User: The target is polyketide cyclase/dehydrase from Moritella viscosa.

Target sequence: MMEIKTEINIGASVKDVWKVFTDLNGHAEWNPFLTEINGSLNVGKAVDITVKLEGRKPEIAKVILKELKHEKEAVFLMNKWPLIKGRHYFRLESTSDNETKFIHGEVFTGLIPFFAGAKLYPLFHSAFESMNLALKNRIE

Starting minibinder: SLKQLIAALIMLRAFKKKELRELREELEKLKESPDPERIKEVEEEIRYTENSIDLIEMAIEAVRERAEKEAEEGGEGQ

In silico complex, binder last:
Amino acid sequence: MMEIKTEINIGASVKDVWKVFTDLNGHAEWNPFLTEINGSLNVGKAVDITVKLEGRKPEIAKVILKELKHEKEAVFLMNKWPLIKGRHYFRLESTSDNETKFIHGEVFTGLIPFFAGAKLYPLFHSAFESMNLALKNRIE
Amino acid sequence: SLKQLIAALIMLRAFKKKELRELREELEKLKESPDPERIKEVEEEIRYTENSIDLIEMAIEAVRERAEKEAEEGGEGQ
Repeated sequence: MMEIKTEINIGASVKDVWKVFTDLNGHAEWNPFLTEINGSLNVGKAVDITVKLEGRKPEIAKVILKELKHEKEAVFLMNKWPLIKGRHYFRLESTSDNETKFIHGEVFTGLIPFFAGAKLYPLFHSAFESMNLALKNRIE
Repeated sequence: SLKQLIAALIMLRAFKKKELRELREELEKLKESPDPERIKEVEEEIRYTENSIDLIEMAIEAVRERAEKEAEEGGEGQ
């Protein structure tokens, strides 16, 4: 098992953060990690994402939207068992009227994280932090 | 064993490469009798199969690196 959990404070309301985050087509303009997102935010439906990690070619992954709580949480499942499974989650917590804590994490299981987790962890952690900062910069 | 796991992953890769060839053949046949909805489905399956092959290759590399490190730590007779 390999778990990444990051967070960042964004000087904007949860409504404003959610609007930018859920504009799926807009990710191609600002997101260094999920460089293209195609699909719609319908629970139970697939979304195609292009994942970019430093030093690796971009990879297209199919994920399923499992949970969507308006202005609070989105959860996506990528399932390529036994190679890898990922539960990718995003949470918004209002810390004041114009400040949001953006929580960004993922739990990976399978052969790839079991054998290569130590090598992959810093790549994903850095990519998550880069996305978090880019989102902050996009909004602020 | 790690060697047995690598062998199993190589067999899985071969199976997926066969599936990819079959999908590409189906796509070529659709040129003669086009079905746009089926073309989209086959193109999606091709992309997902290619991603699966990339993941299998990543797994093979990871297991090989572990096997190489274990051989170095076990003291080669060299």

All structures and outcomes here are computed predictions, with no experiment to confirm them.

Does A59→M in the binder reduce its hold on the target?

Advisor: Yes, the predicted hold is greatly reduced. A59, on the binder's second helix, rests against target I112, and with methionine there is no reliable bound arrangement. Its long, unbranched side chain may fit this spot poorly. The starting design remains the incumbent, the best so far.

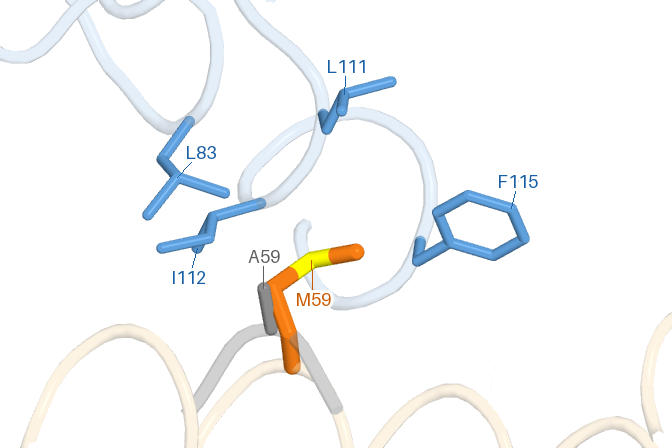
A59→M beside target L83, L111, I112 and F115, with the old side chain gray, the new one orange and target residues blue. Dashes in these pictures mark polar contacts in a single prediction; the text counts only contacts that most of the models share.

User: Is the V63→T mutant worse at binding than the incumbent?

Advisor: Yes, it is predicted to be far worse. V63, on the second helix, lies against target F115, and the mutant has no convincing placement. Threonine is similar in shape but trades a methyl for a hydroxyl, so this contact probably needs to be nonpolar.

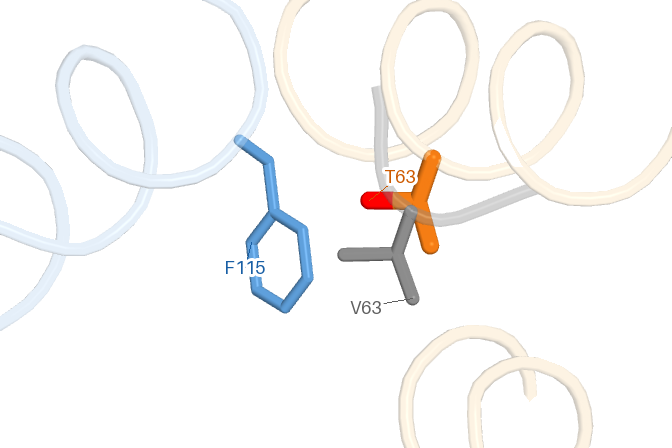
V63→T next to target F115.

User: Tell me whether L9→K leaves binding better or worse.

Advisor: Much worse, as modelled. L9, on the first helix, only grazes target L83 and L111, yet the lysine mutant cannot be docked with confidence. A charge may be costly beside those leucines, or it may disturb the binder's own packing.

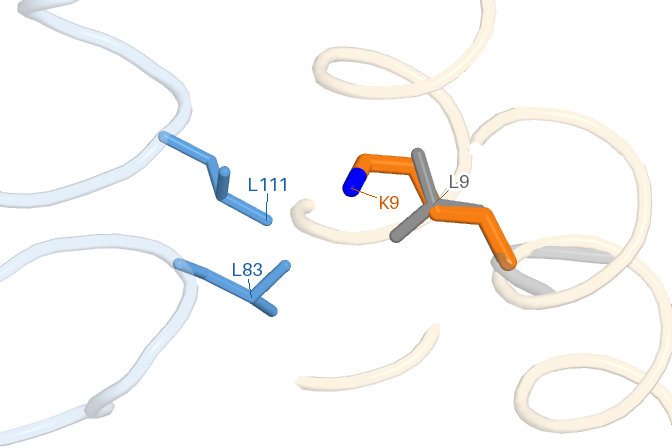
L9→K, overlaid on the earlier design's pose, near target L83 and L111.

User: What does Y48→M do to affinity?

Advisor: Nothing meaningful; predicted affinity holds steady. Binder Y48, on the second helix, hydrogen-bonds to target D48 and leans on target K62. Methionine keeps only the K62 contact, but binder E44 gains a salt bridge to that lysine and binder R47 meets target I60, which may compensate. The incumbent keeps tyrosine.

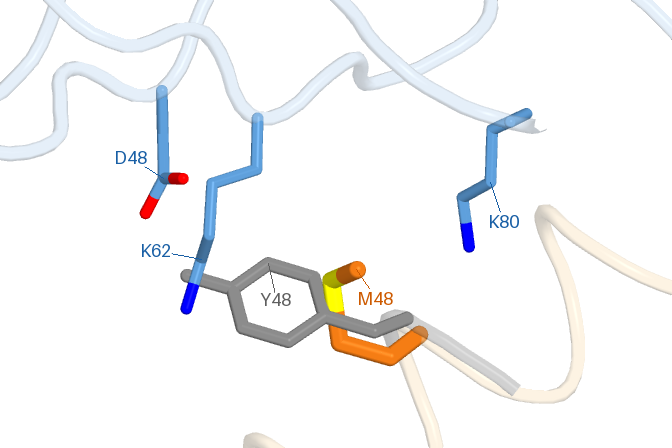
Y48→M with target D48, K62 and K80.

User: Relative to the incumbent, is L55→Y tighter or looser?

Advisor: Looser, by prediction. At this second-helix position, both side chains touch target K80, I84 and I112, although the mutant loses the packing of binder D54 against target E59. The contacts explain little; the bulky ring may shift the helix.

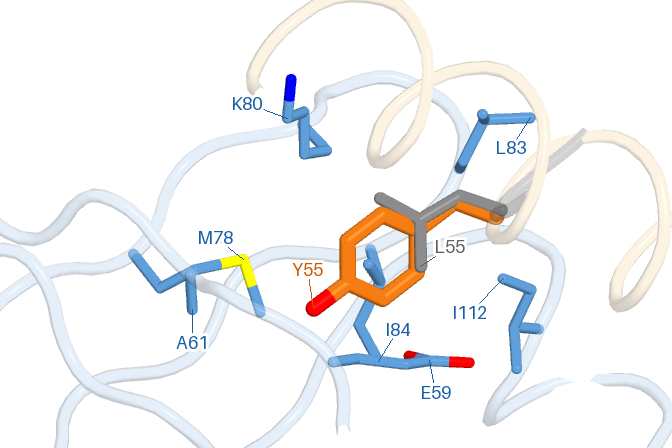
L55→Y among target E59, K80, I84 and I112.

User: Does L5→F/N51→Q weaken the binder's hold?

Advisor: Yes, the modelled hold is far weaker. L5, on the first helix, contacts target F115, while N51, on the second, hydrogen-bonds to the backbone of target I60. With both enlarged, no dependable complex emerges, and this mutant alone cannot apportion the loss.

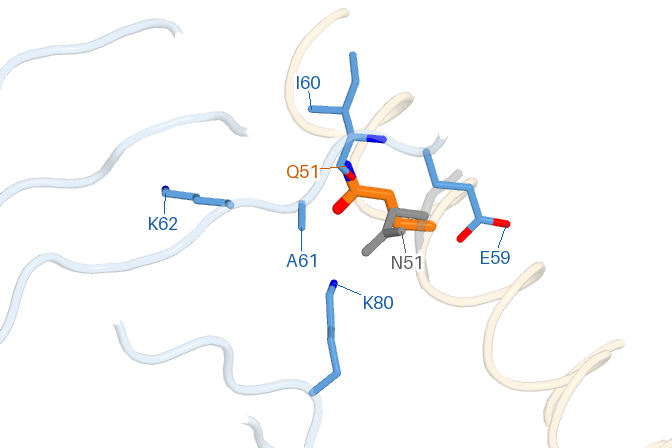
N51→Q near target E59, I60 and A61.

User: Is L5→F alone worse than the incumbent?

Advisor: Yes, predicted binding is worse. Leucine sits against target F115, whereas phenylalanine finds no lasting contact, perhaps because its rigid ring fits awkwardly. The drop is smaller than the double mutant's, suggesting that N51→Q adds harm there.

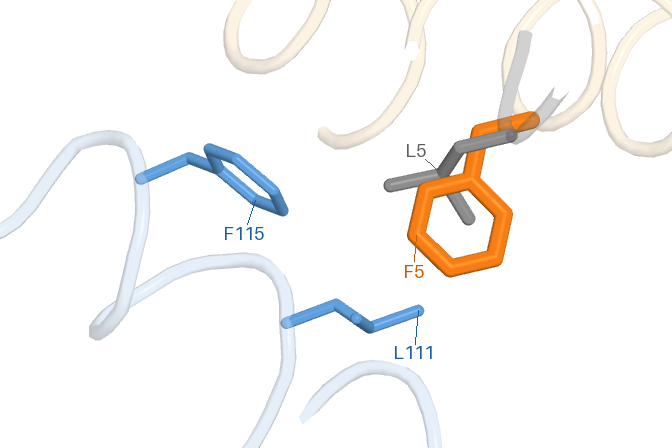
L5→F beside target L111 and F115.

User: Tell me whether L55→A/R66→E binds better or worse.

Advisor: Far worse in the prediction. Binder L55 normally touches target K80, I84 and I112, and R66, further along the second helix, lies against target F115. The mutant has no trustworthy binding mode. Alanine removes nonpolar surface and glutamate puts a negative charge near an aromatic ring; either could be responsible.

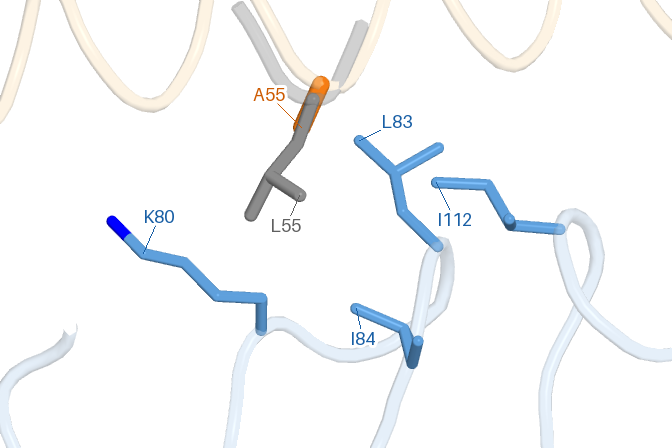
L55→A with target K80, L83, I84 and I112.

User: What does Y48→I/L55→F do to affinity?

Advisor: It lowers predicted affinity. Binder I48 gives up tyrosine's contacts with target D48 and K62 and only skims K80. Binder F55 keeps target K80 and I84 but loses I112. Target K62 gains a salt bridge from binder E44, but also has the like charge of binder R47 nearby. Neither substitution can be singled out.

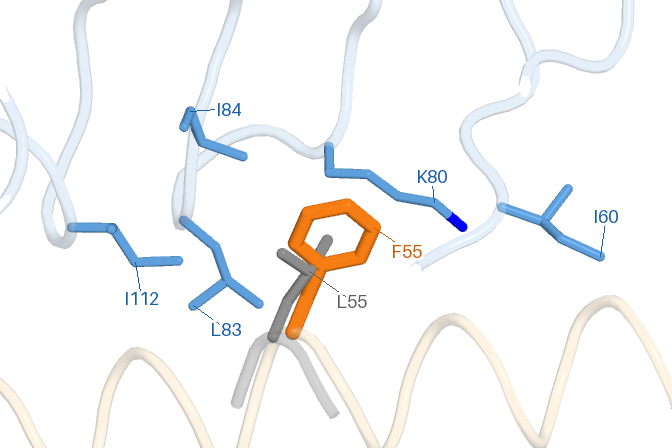
L55→F among target K80, I84 and I112.

User: Is Y48→M/N51→E tighter or looser than the incumbent?

Advisor: It is computed to be looser. Binder M48 loses the hydrogen bond to target D48 and just brushes K62 and K80. Binder E51 rests on target K80 instead of bonding to the I60 backbone. Binder E44 gains a salt bridge to target K62, while binder D54 stops packing against target E59. Since Y48→M alone is neutral, N51→E is the likely cause, perhaps because a carboxylate cannot donate a hydrogen bond.

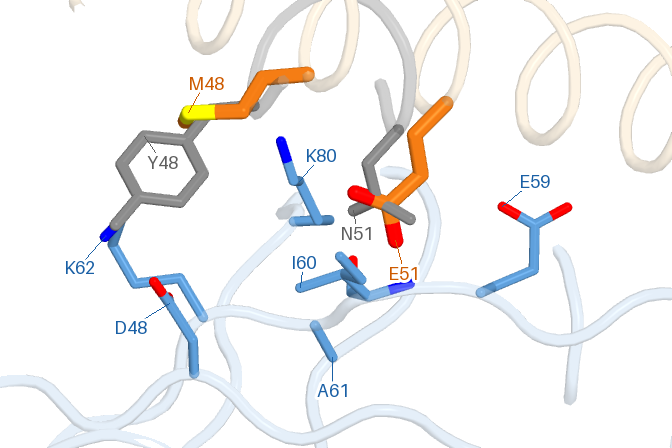
Y48→M/N51→E with target D48, I60, K62 and K80.

User: Does R66→M reduce the hold on the target?

Advisor: Yes, the predicted hold falls sharply. Arginine lies against target F115, and the methionine mutant has no well-defined placement. Nonpolar length seems insufficient here; the ring may favor arginine's flat, positively charged tip.

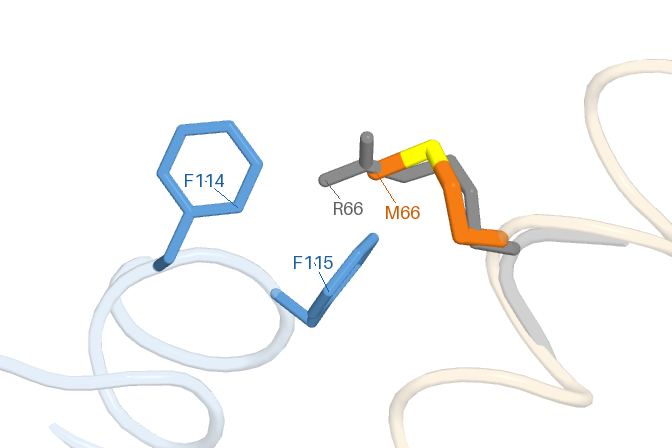
R66→M beside target F114 and F115.

User: Is the E44→L mutant worse at binding than the incumbent?

Advisor: No, it is predicted to be better, and it becomes the incumbent. E44, on the second helix, has no consistent partner, while leucine lightly touches target D48 and I60. Binder R47 now packs against target I60, and binder Y48 against I60 and A61, though binder D54 loses its packing with target E59. Removing a negative charge near target D48 may let this stretch settle closer.

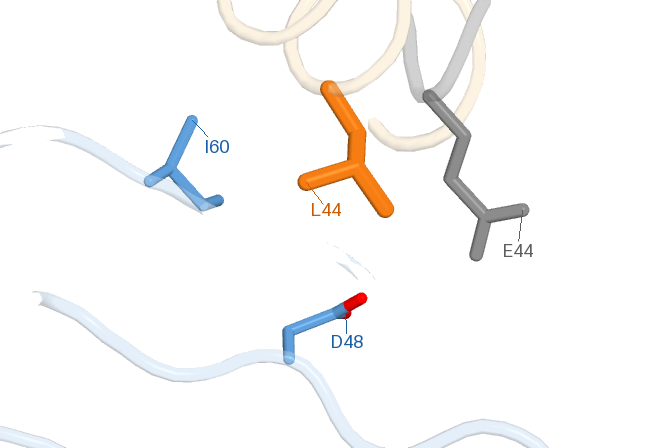
E44→L near target D48 and I60.

User: Tell me whether adding A59→L leaves binding better or worse.

Advisor: Better, as modelled, so it joins L44 in the incumbent. In this background alanine only skims target L83 and I112, whereas leucine nestles against L111, I112 and F115. Binder A62 also reaches target A116, although binder L5 loses target L111 and binder L55 loses target K80 and I84. Leucine appears to fill a hydrophobic patch. The contrast with methionine may reflect branching, or the presence of L44.

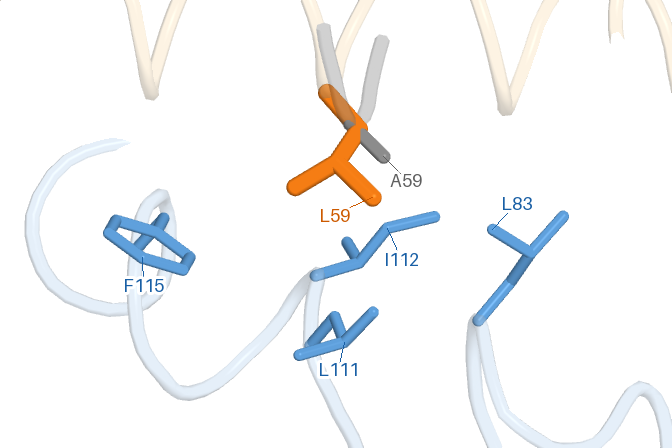
A59→L among target L83, L111, I112 and F115.

User: What does L5→F/L59→A do to affinity?

Advisor: It lowers expected affinity greatly. Binder F5 touches target L111 as well as F115, but position 59 retreats to target I112 alone. Binder L55 and M58 pick up target K80 and I112 respectively, while binder I56 loses target L83. Given the earlier single substitutions, both changes probably hurt, and the incumbent keeps both leucines.

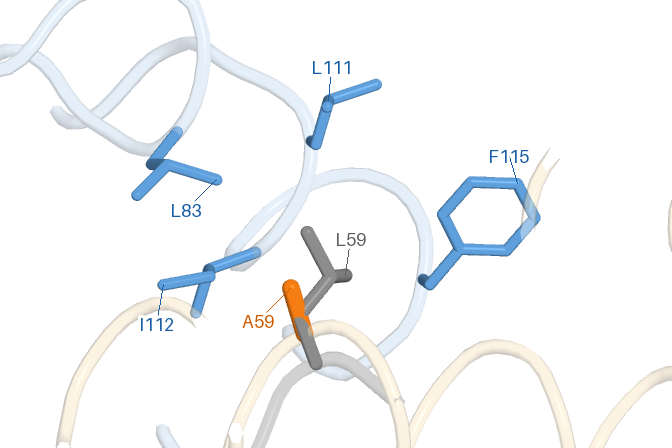
L59→A with target L111, I112 and F115.

User: Relative to the incumbent, is S52→D/M58→L tighter or looser?

Advisor: Tighter, by prediction, and both second-helix substitutions carry forward. Binder D52 turns serine's hydrogen bond with target K80 into a salt bridge. L58 exchanges methionine's packing against target L120 for light contact with R56, I112, A116 and L120. Binder Y48 gains a hydrogen bond to the target K62 backbone, and binder I56 loses target L83. Charge pairing is a plausible reason, but neither substitution is tested alone.

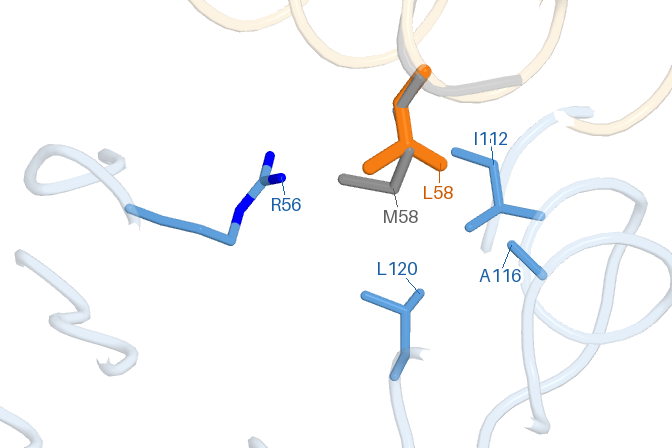
M58→L near target R56, I112, A116 and L120.

User: Does L55→Q reduce the binder's hold?

Advisor: No, the predicted hold is about the same. Glutamine keeps leucine's contact with target I112 and adds a hydrogen bond to target K80, which may just repay the cost of partly burying a polar group. The incumbent is unchanged.

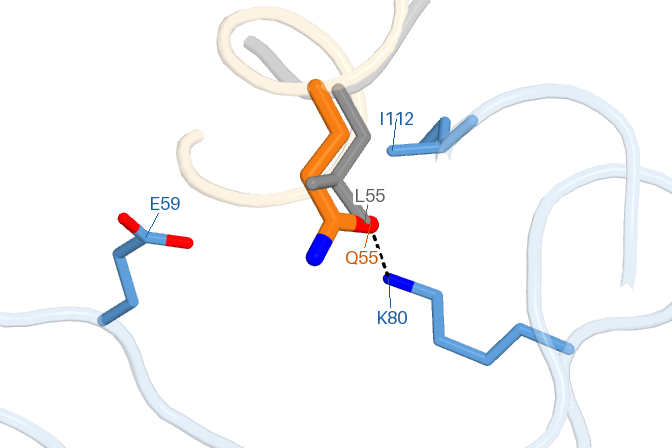
L55→Q with target E59, K80 and I112.

User: Is N51→T/L55→Q worse at binding than the incumbent?

Advisor: No, it is computed to be better, and both substitutions are kept. Like asparagine, binder T51 touches target E59 and bonds to the I60 backbone. Binder Q55 trades leucine's contact with target I112 for hydrogen bonds to E59 and K80, and binder R47 gains a salt bridge to target E36. Since L55→Q alone is neutral, threonine makes the difference here, possibly by positioning glutamine. Whether it helps without Q55 is unknown.

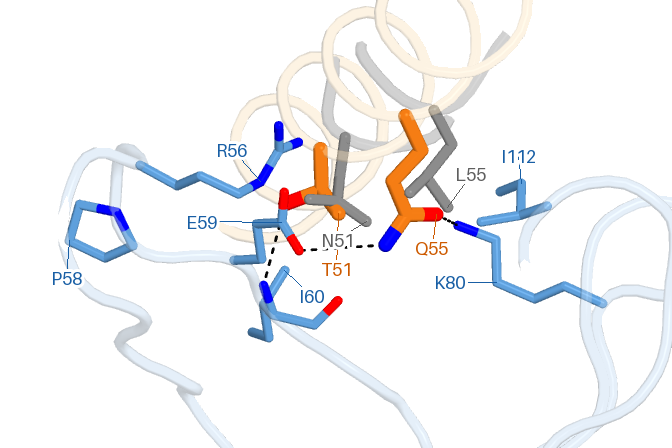
N51→T/L55→Q among target E59, I60, K80 and I112.

User: Tell me whether L5→M leaves binding better or worse.

Advisor: Neither; predicted binding looks about equal. Methionine meets target F115 as leucine does, and its flexible chain may adapt more readily than phenylalanine's ring. The incumbent retains L5.

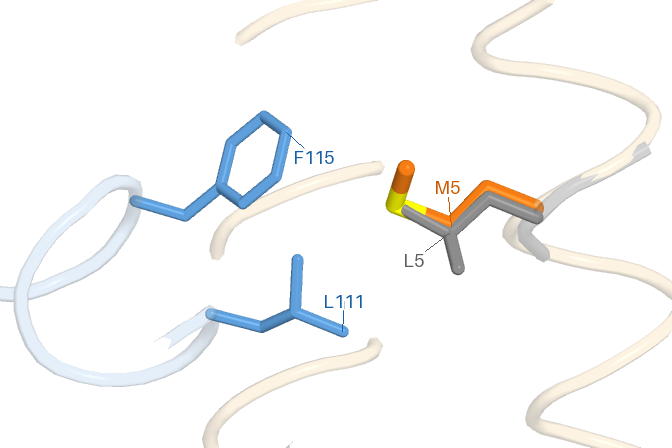
L5→M beside target L111 and F115.

User: What does R47→L/A62→D do to affinity?

Advisor: It lowers modelled affinity by a wide margin. On the second helix, L47 still touches target I60 but forfeits arginine's salt bridge to E36 and hydrogen bond to T50. Binder D62 swaps alanine's packing against target F115 and A116 for a salt bridge to K119. Binder Y48 gains a bond to the target A61 backbone, but binder T51 loses its bond to target I60, and binder L58 leaves target L120. The losses apparently outweigh the gains, and either substitution could be responsible.

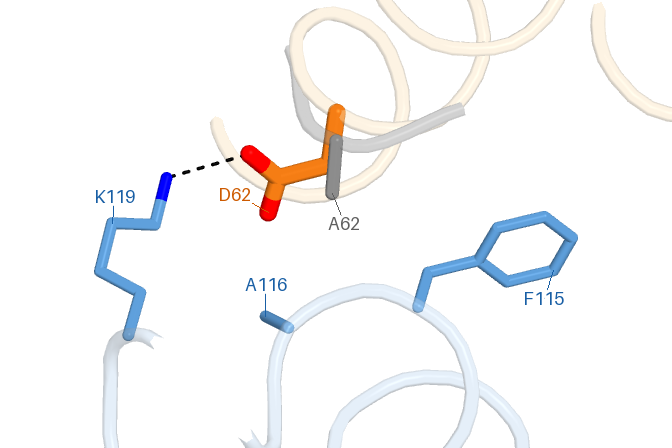
A62→D near target F115, A116 and K119.

User: Which design is best overall?

Advisor: The incumbent carrying E44→L/N51→T/S52→D/L55→Q/M58→L/A59→L. It is predicted to bind far better than the starting design, and its interface is modelled with confidence.

Final sequence: SLKQLIAALIMLRAFKKKELRELREELEKLKESPDPERIKEVELEIRYTETDIDQIELLIEAVRERAEKEAEEGGEGQ

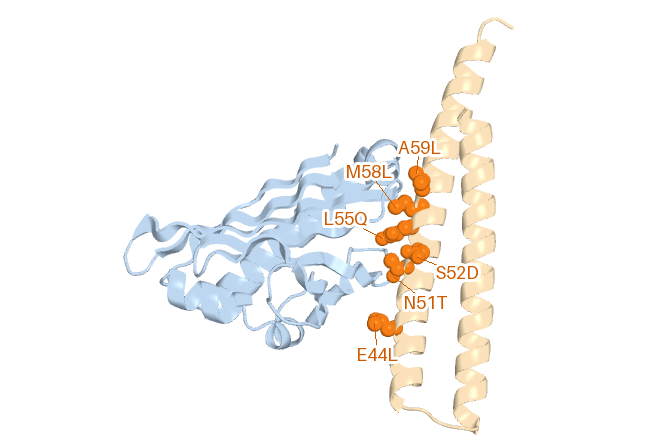
The whole final complex, with the target pale blue, the binder pale orange and side chains that differ from the start as orange spheres.

User: What does this target want from a binder?

Advisor: The predictions favor a nonpolar face against the target's helical patch of L111, I112, F115 and A116. Binder L2, L5, L59, A62, V63 and R66 all gather around target F115. Leucine is preferred at 59, valine at 63 and arginine at 66, while position 5 accepts leucine or methionine. Nearby, binder L58 lies against target R56 and L120.

Along the target's strands, they favor matched polar groups. Binder R47 pairs with target E36, D52 with target K80, and Q55 with target E59 and K80, while T51 bonds to the target I60 backbone. Binder Y48 both packs and hydrogen-bonds, although methionine is tolerated in the starting design, and leucine is preferred to glutamate at 44. Binder D54 and E65 add salt bridges to target K57 and K119, but neither position is varied.

The predictions disfavor lysine at binder position 9, threonine at 63, methionine at 59 or 66, aromatic rings at 5 or 55, and probably the longer glutamine or glutamate at 51. L55→A/R66→E and R47→L/A62→D are also disfavored, though only as pairs.